# Fitting a minibinder to the strands and loops of an AA1-like protein

A protein surface made of strands and loops poses a double chemical problem: a partner must shield greasy side chains from water while satisfying any polar groups it buries. The target here is an AA1-like domain-containing protein from Dothideomycetes, and the binder has 94 residues. All structures and binding effects below are computed, and none has been measured.

Target sequence: MFSKLTILALPALAAAASCPAPPSPPSNPSCGSTHPKWTLDPINLSSYYTYTSPSASGPKLGSFSFTFATDQVDYEAQCSGSSVNPQGIFYGSQVFECVTPGGSGSKTTSFSFDSASSVVSVNTTFTCCDVCDVVYTTIGSVKIDLECETSTWRNPDWVAGELYSNTTTVCEPGAATVQL

Starting binder: GELVYEKELIFTVKGKEYKGTLKIYKEEDEERPGYIYYRISLFIPELNANVIFYYDPEEGLSLEEIFNKAMAEKMDIIYEHILLPKVEQVEKAQ

Predicted complex (target, then binder):
Amino acid sequence: MFSKLTILALPALAAAASCPAPPSPPSNPSCGSTHPKWTLDPINLSSYYTYTSPSASGPKLGSFSFTFATDQVDYEAQCSGSSVNPQGIFYGSQVFECVTPGGSGSKTTSFSFDSASSVVSVNTTFTCCDVCDVVYTTIGSVKIDLECETSTWRNPDWVAGELYSNTTTVCEPGAATVQL
Amino acid sequence: GELVYEKELIFTVKGKEYKGTLKIYKEEDEERPGYIYYRISLFIPELNANVIFYYDPEEGLSLEEIFNKAMAEKMDIIYEHILLPKVEQVEKAQ
Repeated sequence: MFSKLTILALPALAAAASCPAPPSPPSNPSCGSTHPKWTLDPINLSSYYTYTSPSASGPKLGSFSFTFATDQVDYEAQCSGSSVNPQGIFYGSQVFECVTPGGSGSKTTSFSFDSASSVVSVNTTFTCCDVCDVVYTTIGSVKIDLECETSTWRNPDWVAGELYSNTTTVCEPGAATVQL
Repeated sequence: GELVYEKELIFTVKGKEYKGTLKIYKEEDEERPGYIYYRISLFIPELNANVIFYYDPEEGLSLEEIFNKAMAEKMDIIYEHILLPKVEQVEKAQ
């Protein structure tokens, strides 16, 4: 009597249970997609490099930032990197962590930027279920195209101990969208 | 690169404290086998500040000595040109 009603309901629910434990409906139906759409917007790039004499280089600084979104999740990552490397501003082996809502663990995003090729590479990790231990990772790249202006200031009354020159590059904010 | 040093640091900027993580990676120069240099990463998530720089060590230095010299060399640029602007940006968003 008790078992026959429970058994009939359980086989119908057991067809759902023959899969992994039935999850709560995902808040984002695209979460498990293998072809996500990425948006990087706004993209900001600026840099400067200096000379302390006609032949001696001084400080260099590059700044690169964007907000990252993937249609797989409802949050965005705030991505920012600065480089003070005297040989170059950005190259692809430099990996930067982004800031995501809710911190770390199964929600992480990182990027690299190769200024020579203008390619941004992103590695993003997330879950599609609050109680699942399944972690998804999406890795991809996009070539960006920014409108930039470079100018050079030179110290007209230069003496040793003062800055000789400063070359600055500033780019208008850009955006990129890629369908992976 | 192998992670060889990791330390939590407190940065004081305009009287407020910000927690950051400093990591040092040991790198070998591809063009000079056996030549070691260091990649230093500083991440301050409250400011969305992420800074990478490099240090070519003098021979015989400990990791703590490398840390102290690298920070002394770069910290003025990092503070003035990265941390201060990031804090001002966060304060304006308030």

Each variant is built on the reference, the best design so far, and compared with it. Every swap is in the binder.

## The binder's sheet

Q: F43, in strand 3, rests against target E97 and V99. Might the F43Y variant be expected to bind more poorly?

A: Yes, much poorer binding is expected, and no reliable bound arrangement emerges. The added hydroxyl may lack room or a hydrogen-bond partner.

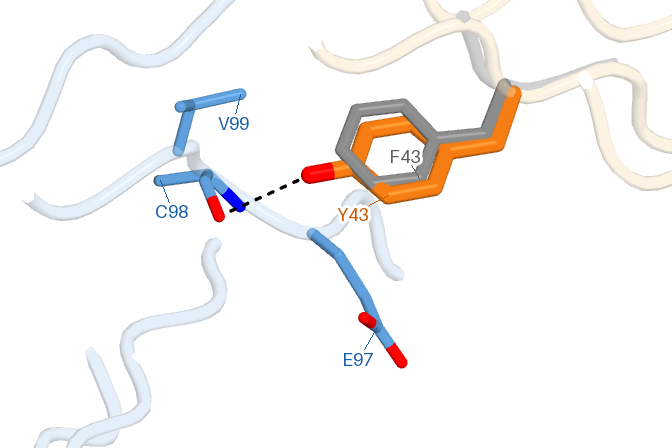
F43Y beside target E97, C98 and V99, with the old side chain gray, the new one orange and target residues blue. The close-ups each come from a single predicted structure, whose polar contacts are dashed; the text counts only contacts that most of the models share.

Q: N50, in strand 4, pairs backbones with target S82, contacts target F96 and hydrogen-bonds to the backbone of target E97. Say whether N50R raises predicted binding.

A: It doesn't; it lowers it sharply, leaving the placement uncertain. Long, charged arginine probably cannot replace a compact amide so close to the target's backbone.

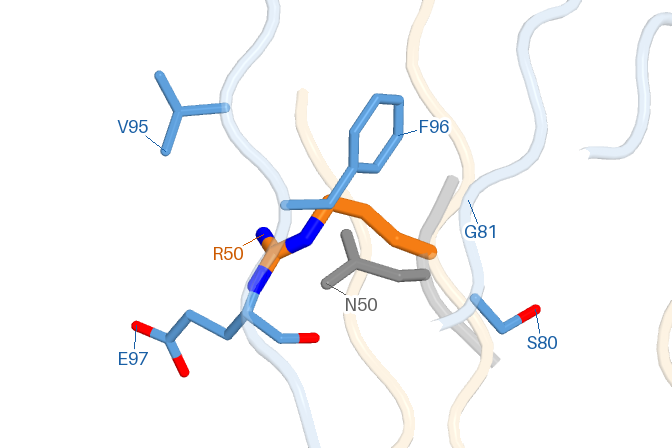
N50R, laid onto the earlier design's pose, near target S80, G81, F96 and E97.

Q: Y54, in strand 4, leans on target Y91, while helix residue K74 has no stable contact. Is Y54F with K74G likely to gain or lose affinity?

A: It is likely to lose a great deal, and the complex cannot be modelled with confidence. The missing hydroxyl could matter, or glycine could loosen the helix; the two effects cannot be separated.

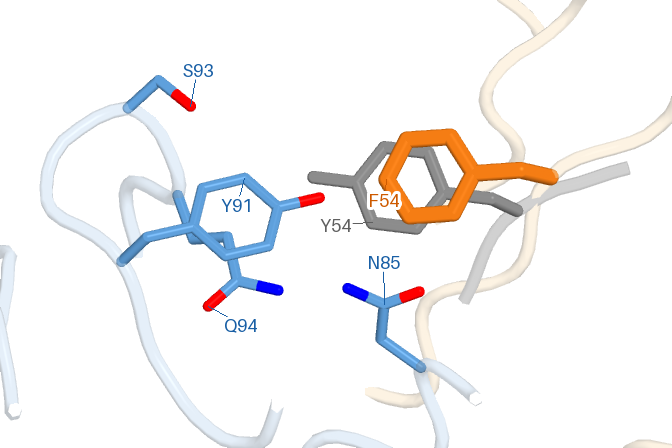
Y54F, laid onto the earlier design's pose, near target N85, Y91, S93 and Q94.

## Strand 4 and the helix

Q: F53, in strand 4, only grazes target V84. How does predicted binding shift, if at all, with F53I?

A: It doesn't shift appreciably. Isoleucine brushes target N85 instead, and binder K74 now meets target V84. One marginal hydrophobic contact seems as good as another.

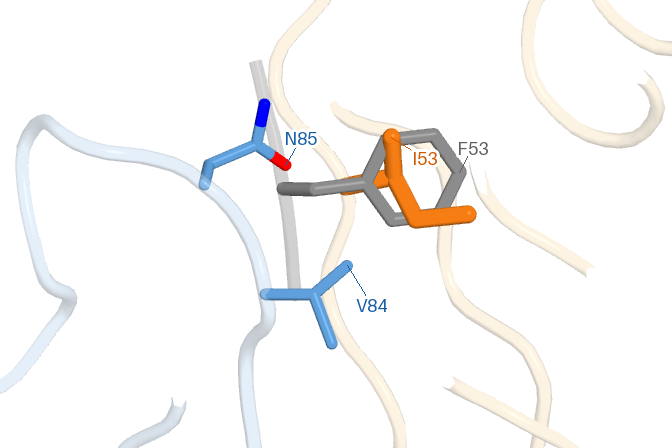
F53I beside target V84 and N85.

Q: K86, on the helix, hydrogen-bonds to target S80. True or false: with K86R, the binder is predicted to bind less well than the reference.

A: True, it is predicted to bind less well. Arginine hardly reaches target S80. The charge is unchanged, so lysine's smaller tip probably suits the geometry of this bond.

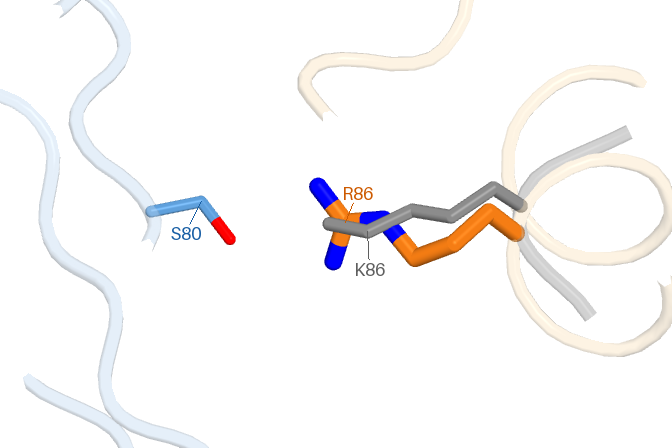
K86R beside target S80.

Q: Y54 lies against target Y91, and K74 has no regular partner. Might Y54W with K74D be expected to bind more poorly?

A: No; it should bind better, and it becomes the reference. W54 pairs backbones with target V84 and packs against target N85, P86 and Y91, while D74 skims target P59 and V84. Binder D29 and E31 gain hydrogen bonds to target Y91, and F43 loses its contacts. The broad indole ring plausibly seats the strand against the target's loop, though either swap could contribute.

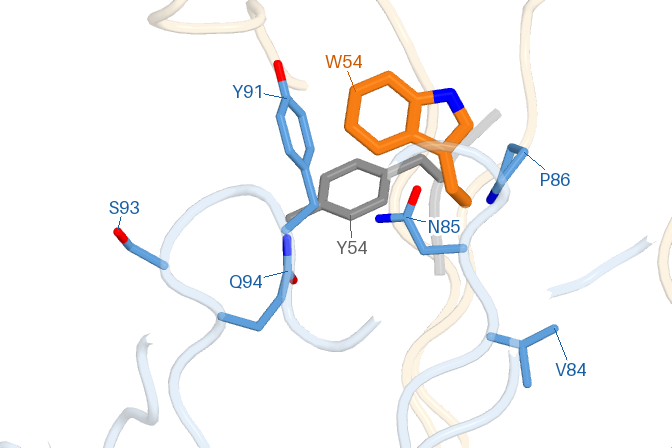
Y54W among target V84, N85, P86, Y91 and Q94.

Q: In the new reference, F53 sits against target V84. Say whether F53M raises predicted binding.

A: It does, and the swap is carried forward. Methionine keeps that contact and binder D74 settles against target V84, although binder N48 loses its backbone hydrogen bond to target S80. A flexible chain may fit around the valine more easily than a rigid ring.

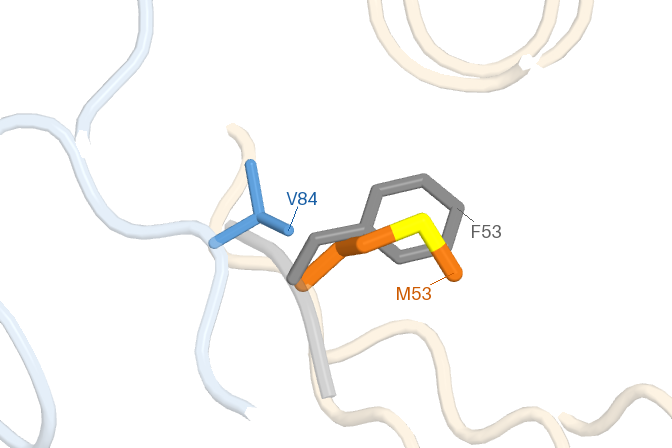
F53M beside target V84.

## Across the loop, sheet and helix

Q: Loop residue E31 touches target Y91. I52, in strand 4, pairs backbones with target S82 and V84 and packs against target Q94 and F96. Is E31R with I52M likely to gain or lose affinity?

A: Likely neither; affinity probably holds, so the reference stays. Both positions keep their contacts, while binder R39 leaves target Q94. This suggests that the charge at 31 and the exact hydrophobic shape at 52 are negotiable, unless their effects cancel.

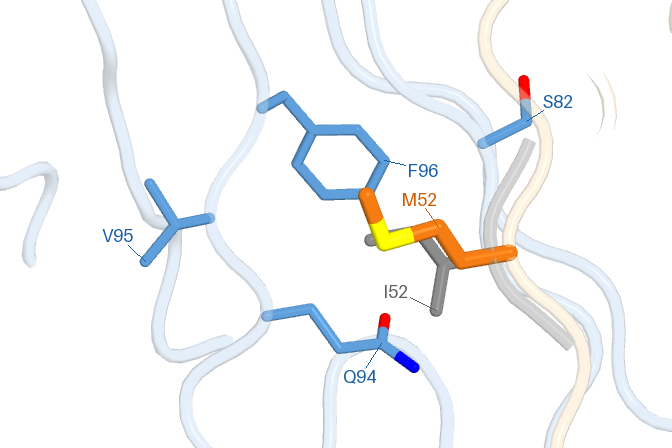
I52M beside target S82, Q94, V95 and F96.

Q: N48, in strand 4, hydrogen-bonds to the backbone of target Q78 and touches target V99. H81, on the helix, lies against target Y48 and L61. How does predicted binding shift with N48H and H81R together?

A: It barely shifts, and neither swap is kept. H48 contacts target Q78 and V99 and makes a backbone hydrogen bond to target S80, while R81 keeps the histidine's partners. Binder F43 regains target E97 and V99, and binder R39 trades target Q94 for the backbone of target S93. The rearranged contacts appear roughly equivalent.

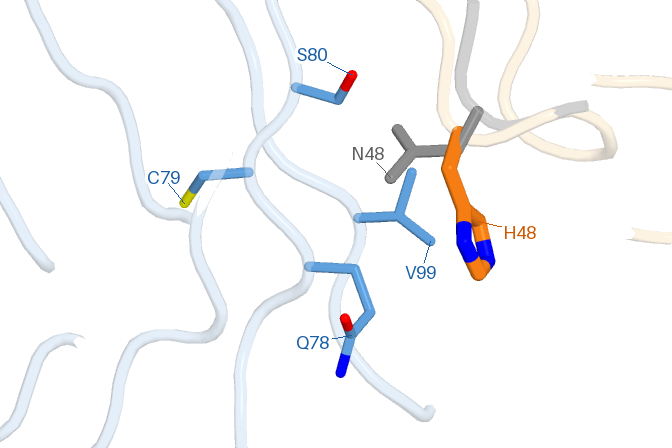
N48H near target Q78, C79, S80 and V99.

Q: S41, in strand 3, makes no lasting contact. True or false: with S41K, predicted binding falls below that of the reference.

A: False; it should bind about as well, and the reference stands. Lysine just reaches target V95, while binder D29, R39 and N50 each lose a packing contact. Position 41 seems peripheral enough to accept a long side chain.

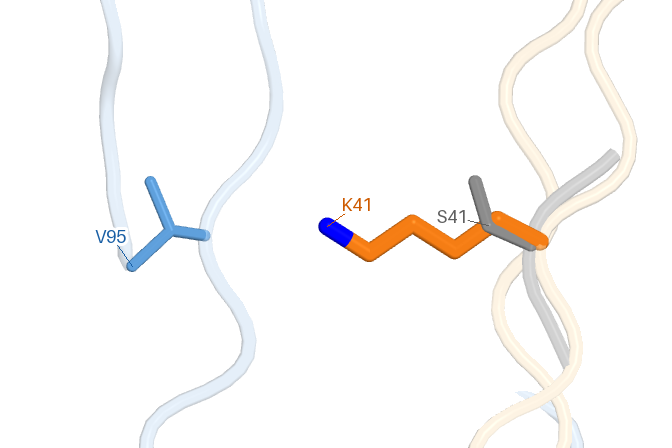
S41K beside target V95.

Q: N50 still pairs backbones with target S82 and touches target F96. Might N50K be expected to bind more poorly?

A: Yes, far poorer binding is expected, with no dependable docking. As with arginine, a long positive side chain probably disturbs the strand pairing.

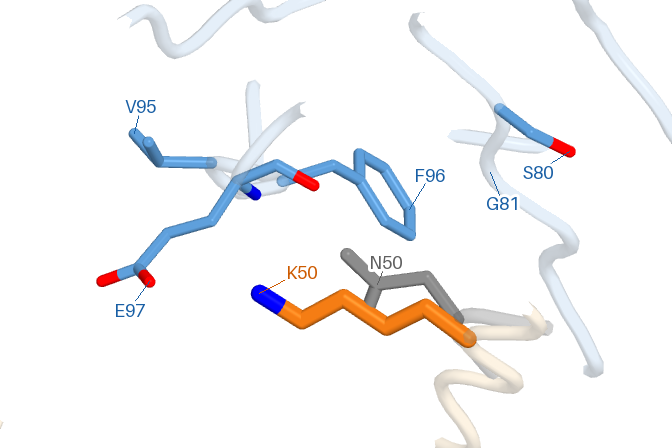
N50K, laid onto the earlier design's pose, near target S80, G81, F96 and E97.

Q: Y37, in strand 3, lightly touches target Q94, and M53 rests on target V84. Say whether Y37Q with M53L raises predicted binding.

A: It doesn't; it lowers it greatly. Q37 has no steady partner, while L53 still meets target V84. Binder R39 leaves target Q94, and binder W54 gains that residue but loses target P86 and its backbone bond to target V84. Displacement of W54 may explain the drop, but either swap could cause it.

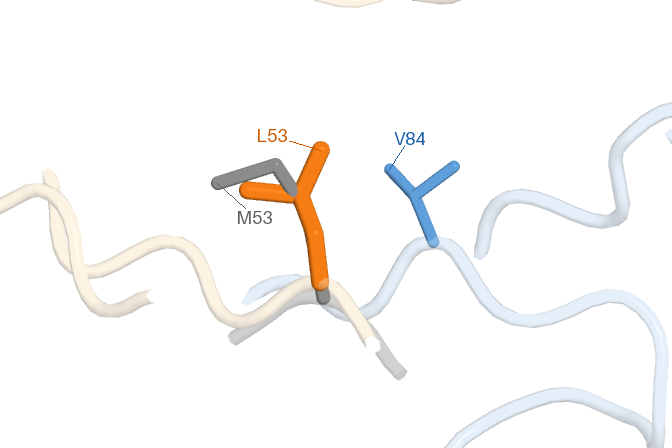
M53L beside target V84.

## The helix face and the paired strand

Q: I82, on the helix, packs against target L61 and S82. Is I82V likely to gain or lose affinity?

A: It is likely to gain, and it becomes the reference. Valine keeps only target L61, and binder D29, N50 and W54 lose packing against target Y91, F96 and Q87, respectively. These losses do not explain the gain; perhaps a smaller side chain relieves crowding.

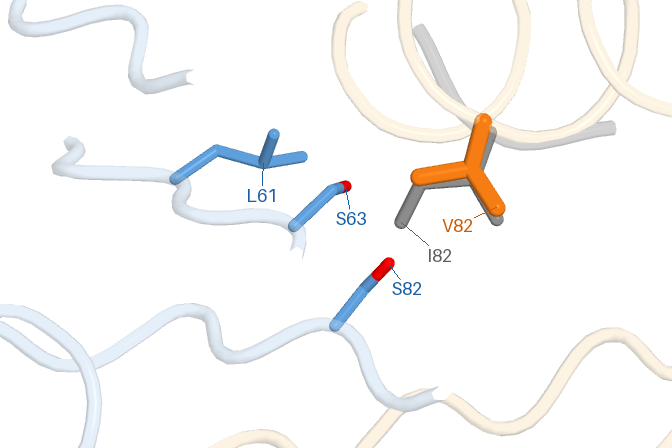
I82V near target L61, S63 and S82.

Q: I52 bonds through its backbone to target S82 and V84, with its side chain on target Q94 and F96. How does predicted binding shift with I52P?

A: It shifts steeply downward, and no trustworthy complex forms in the model. Proline lacks a backbone NH and bends strands, so it probably breaks the pairing that methionine preserves.

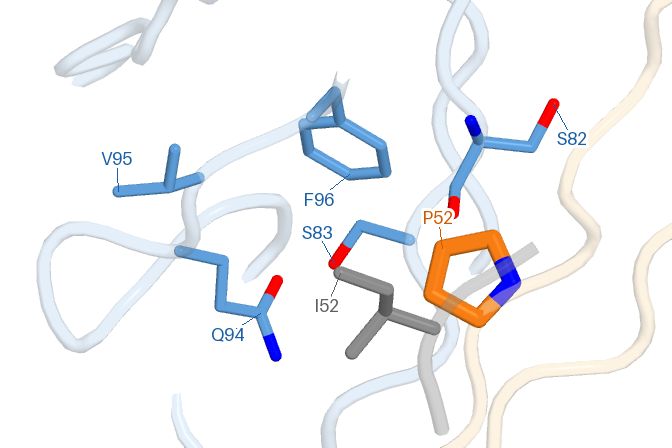
I52P, laid onto the earlier design's pose, near target S82, S83, Q94 and F96.

Q: W54 pairs backbones with target V84 and covers target N85, P86 and Y91. True or false: with W54Y, the binder is predicted to bind less well than the reference.

A: True, and by a wide margin. Tyrosine keeps target V84 and N85, hydrogen-bonds to target Q94 and the backbone of target Y91, but stops packing against target P86 and Y91. Binder D29 also loses its bond to target Y91. This lone swap shows that tryptophan itself matters in the model, probably because new polar bonds cannot replace its broad ring surface.

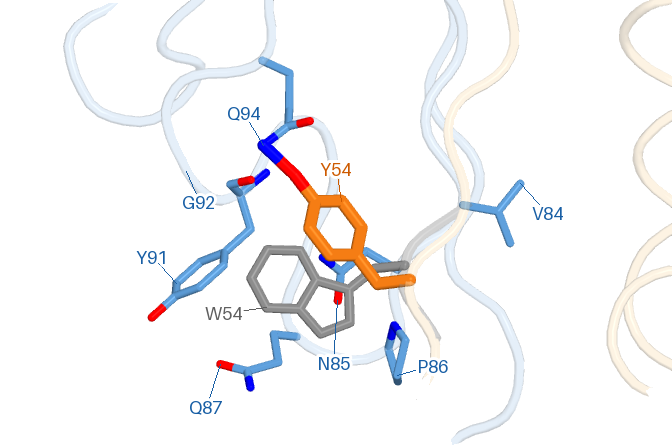
W54Y among target V84, N85, P86, Y91 and Q94.

## What this target wants

The best design carries F53M, Y54W, K74D and I82V. It is predicted to bind far better than the starting binder, with a confidently modelled interface.

Final binder: GELVYEKELIFTVKGKEYKGTLKIYKEEDEERPGYIYYRISLFIPELNANVIMWYDPEEGLSLEEIFNKAMAEDMDIIYEHVLLPKVEQVEKAQ

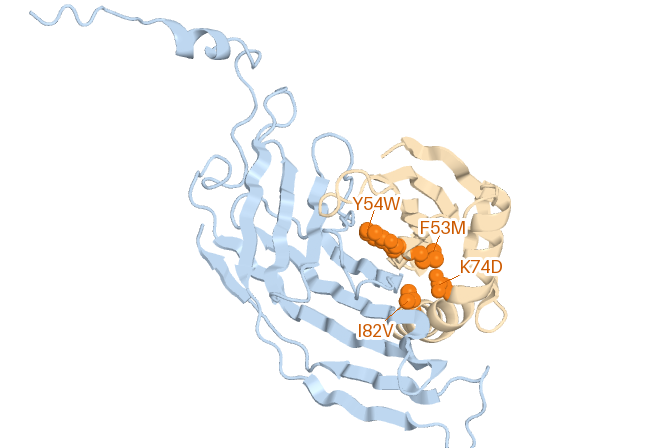
The final complex, with the target pale blue, the binder pale orange and side chains that differ from the start as orange spheres.

The predictions favor a binder strand whose positions 50, 52 and 54 pair backbones with target S82 and V84. They favor compact asparagine at 50, a strand-compatible hydrophobic residue at 52 over target F96, flexible methionine at 53 on target V84, and tryptophan at 54 against target P86 and Y91. Binder D29 and E31 also meet that tyrosine.

On the helix, binder I77 and H81 cover target Y48 and L61, while D74 and I78 meet target V84. Here the predictions favor small, hydrophobic valine at 82 and lysine at 86 for the bond to target S80.

They argue against long positive side chains at binder position 50, proline at 52, tyrosine at 54, arginine at 86 and, at least in the starting design, tyrosine at 43. The pairs Y54F with K74G and Y37Q with M53L are also disfavored, though neither loss can be assigned to a single swap.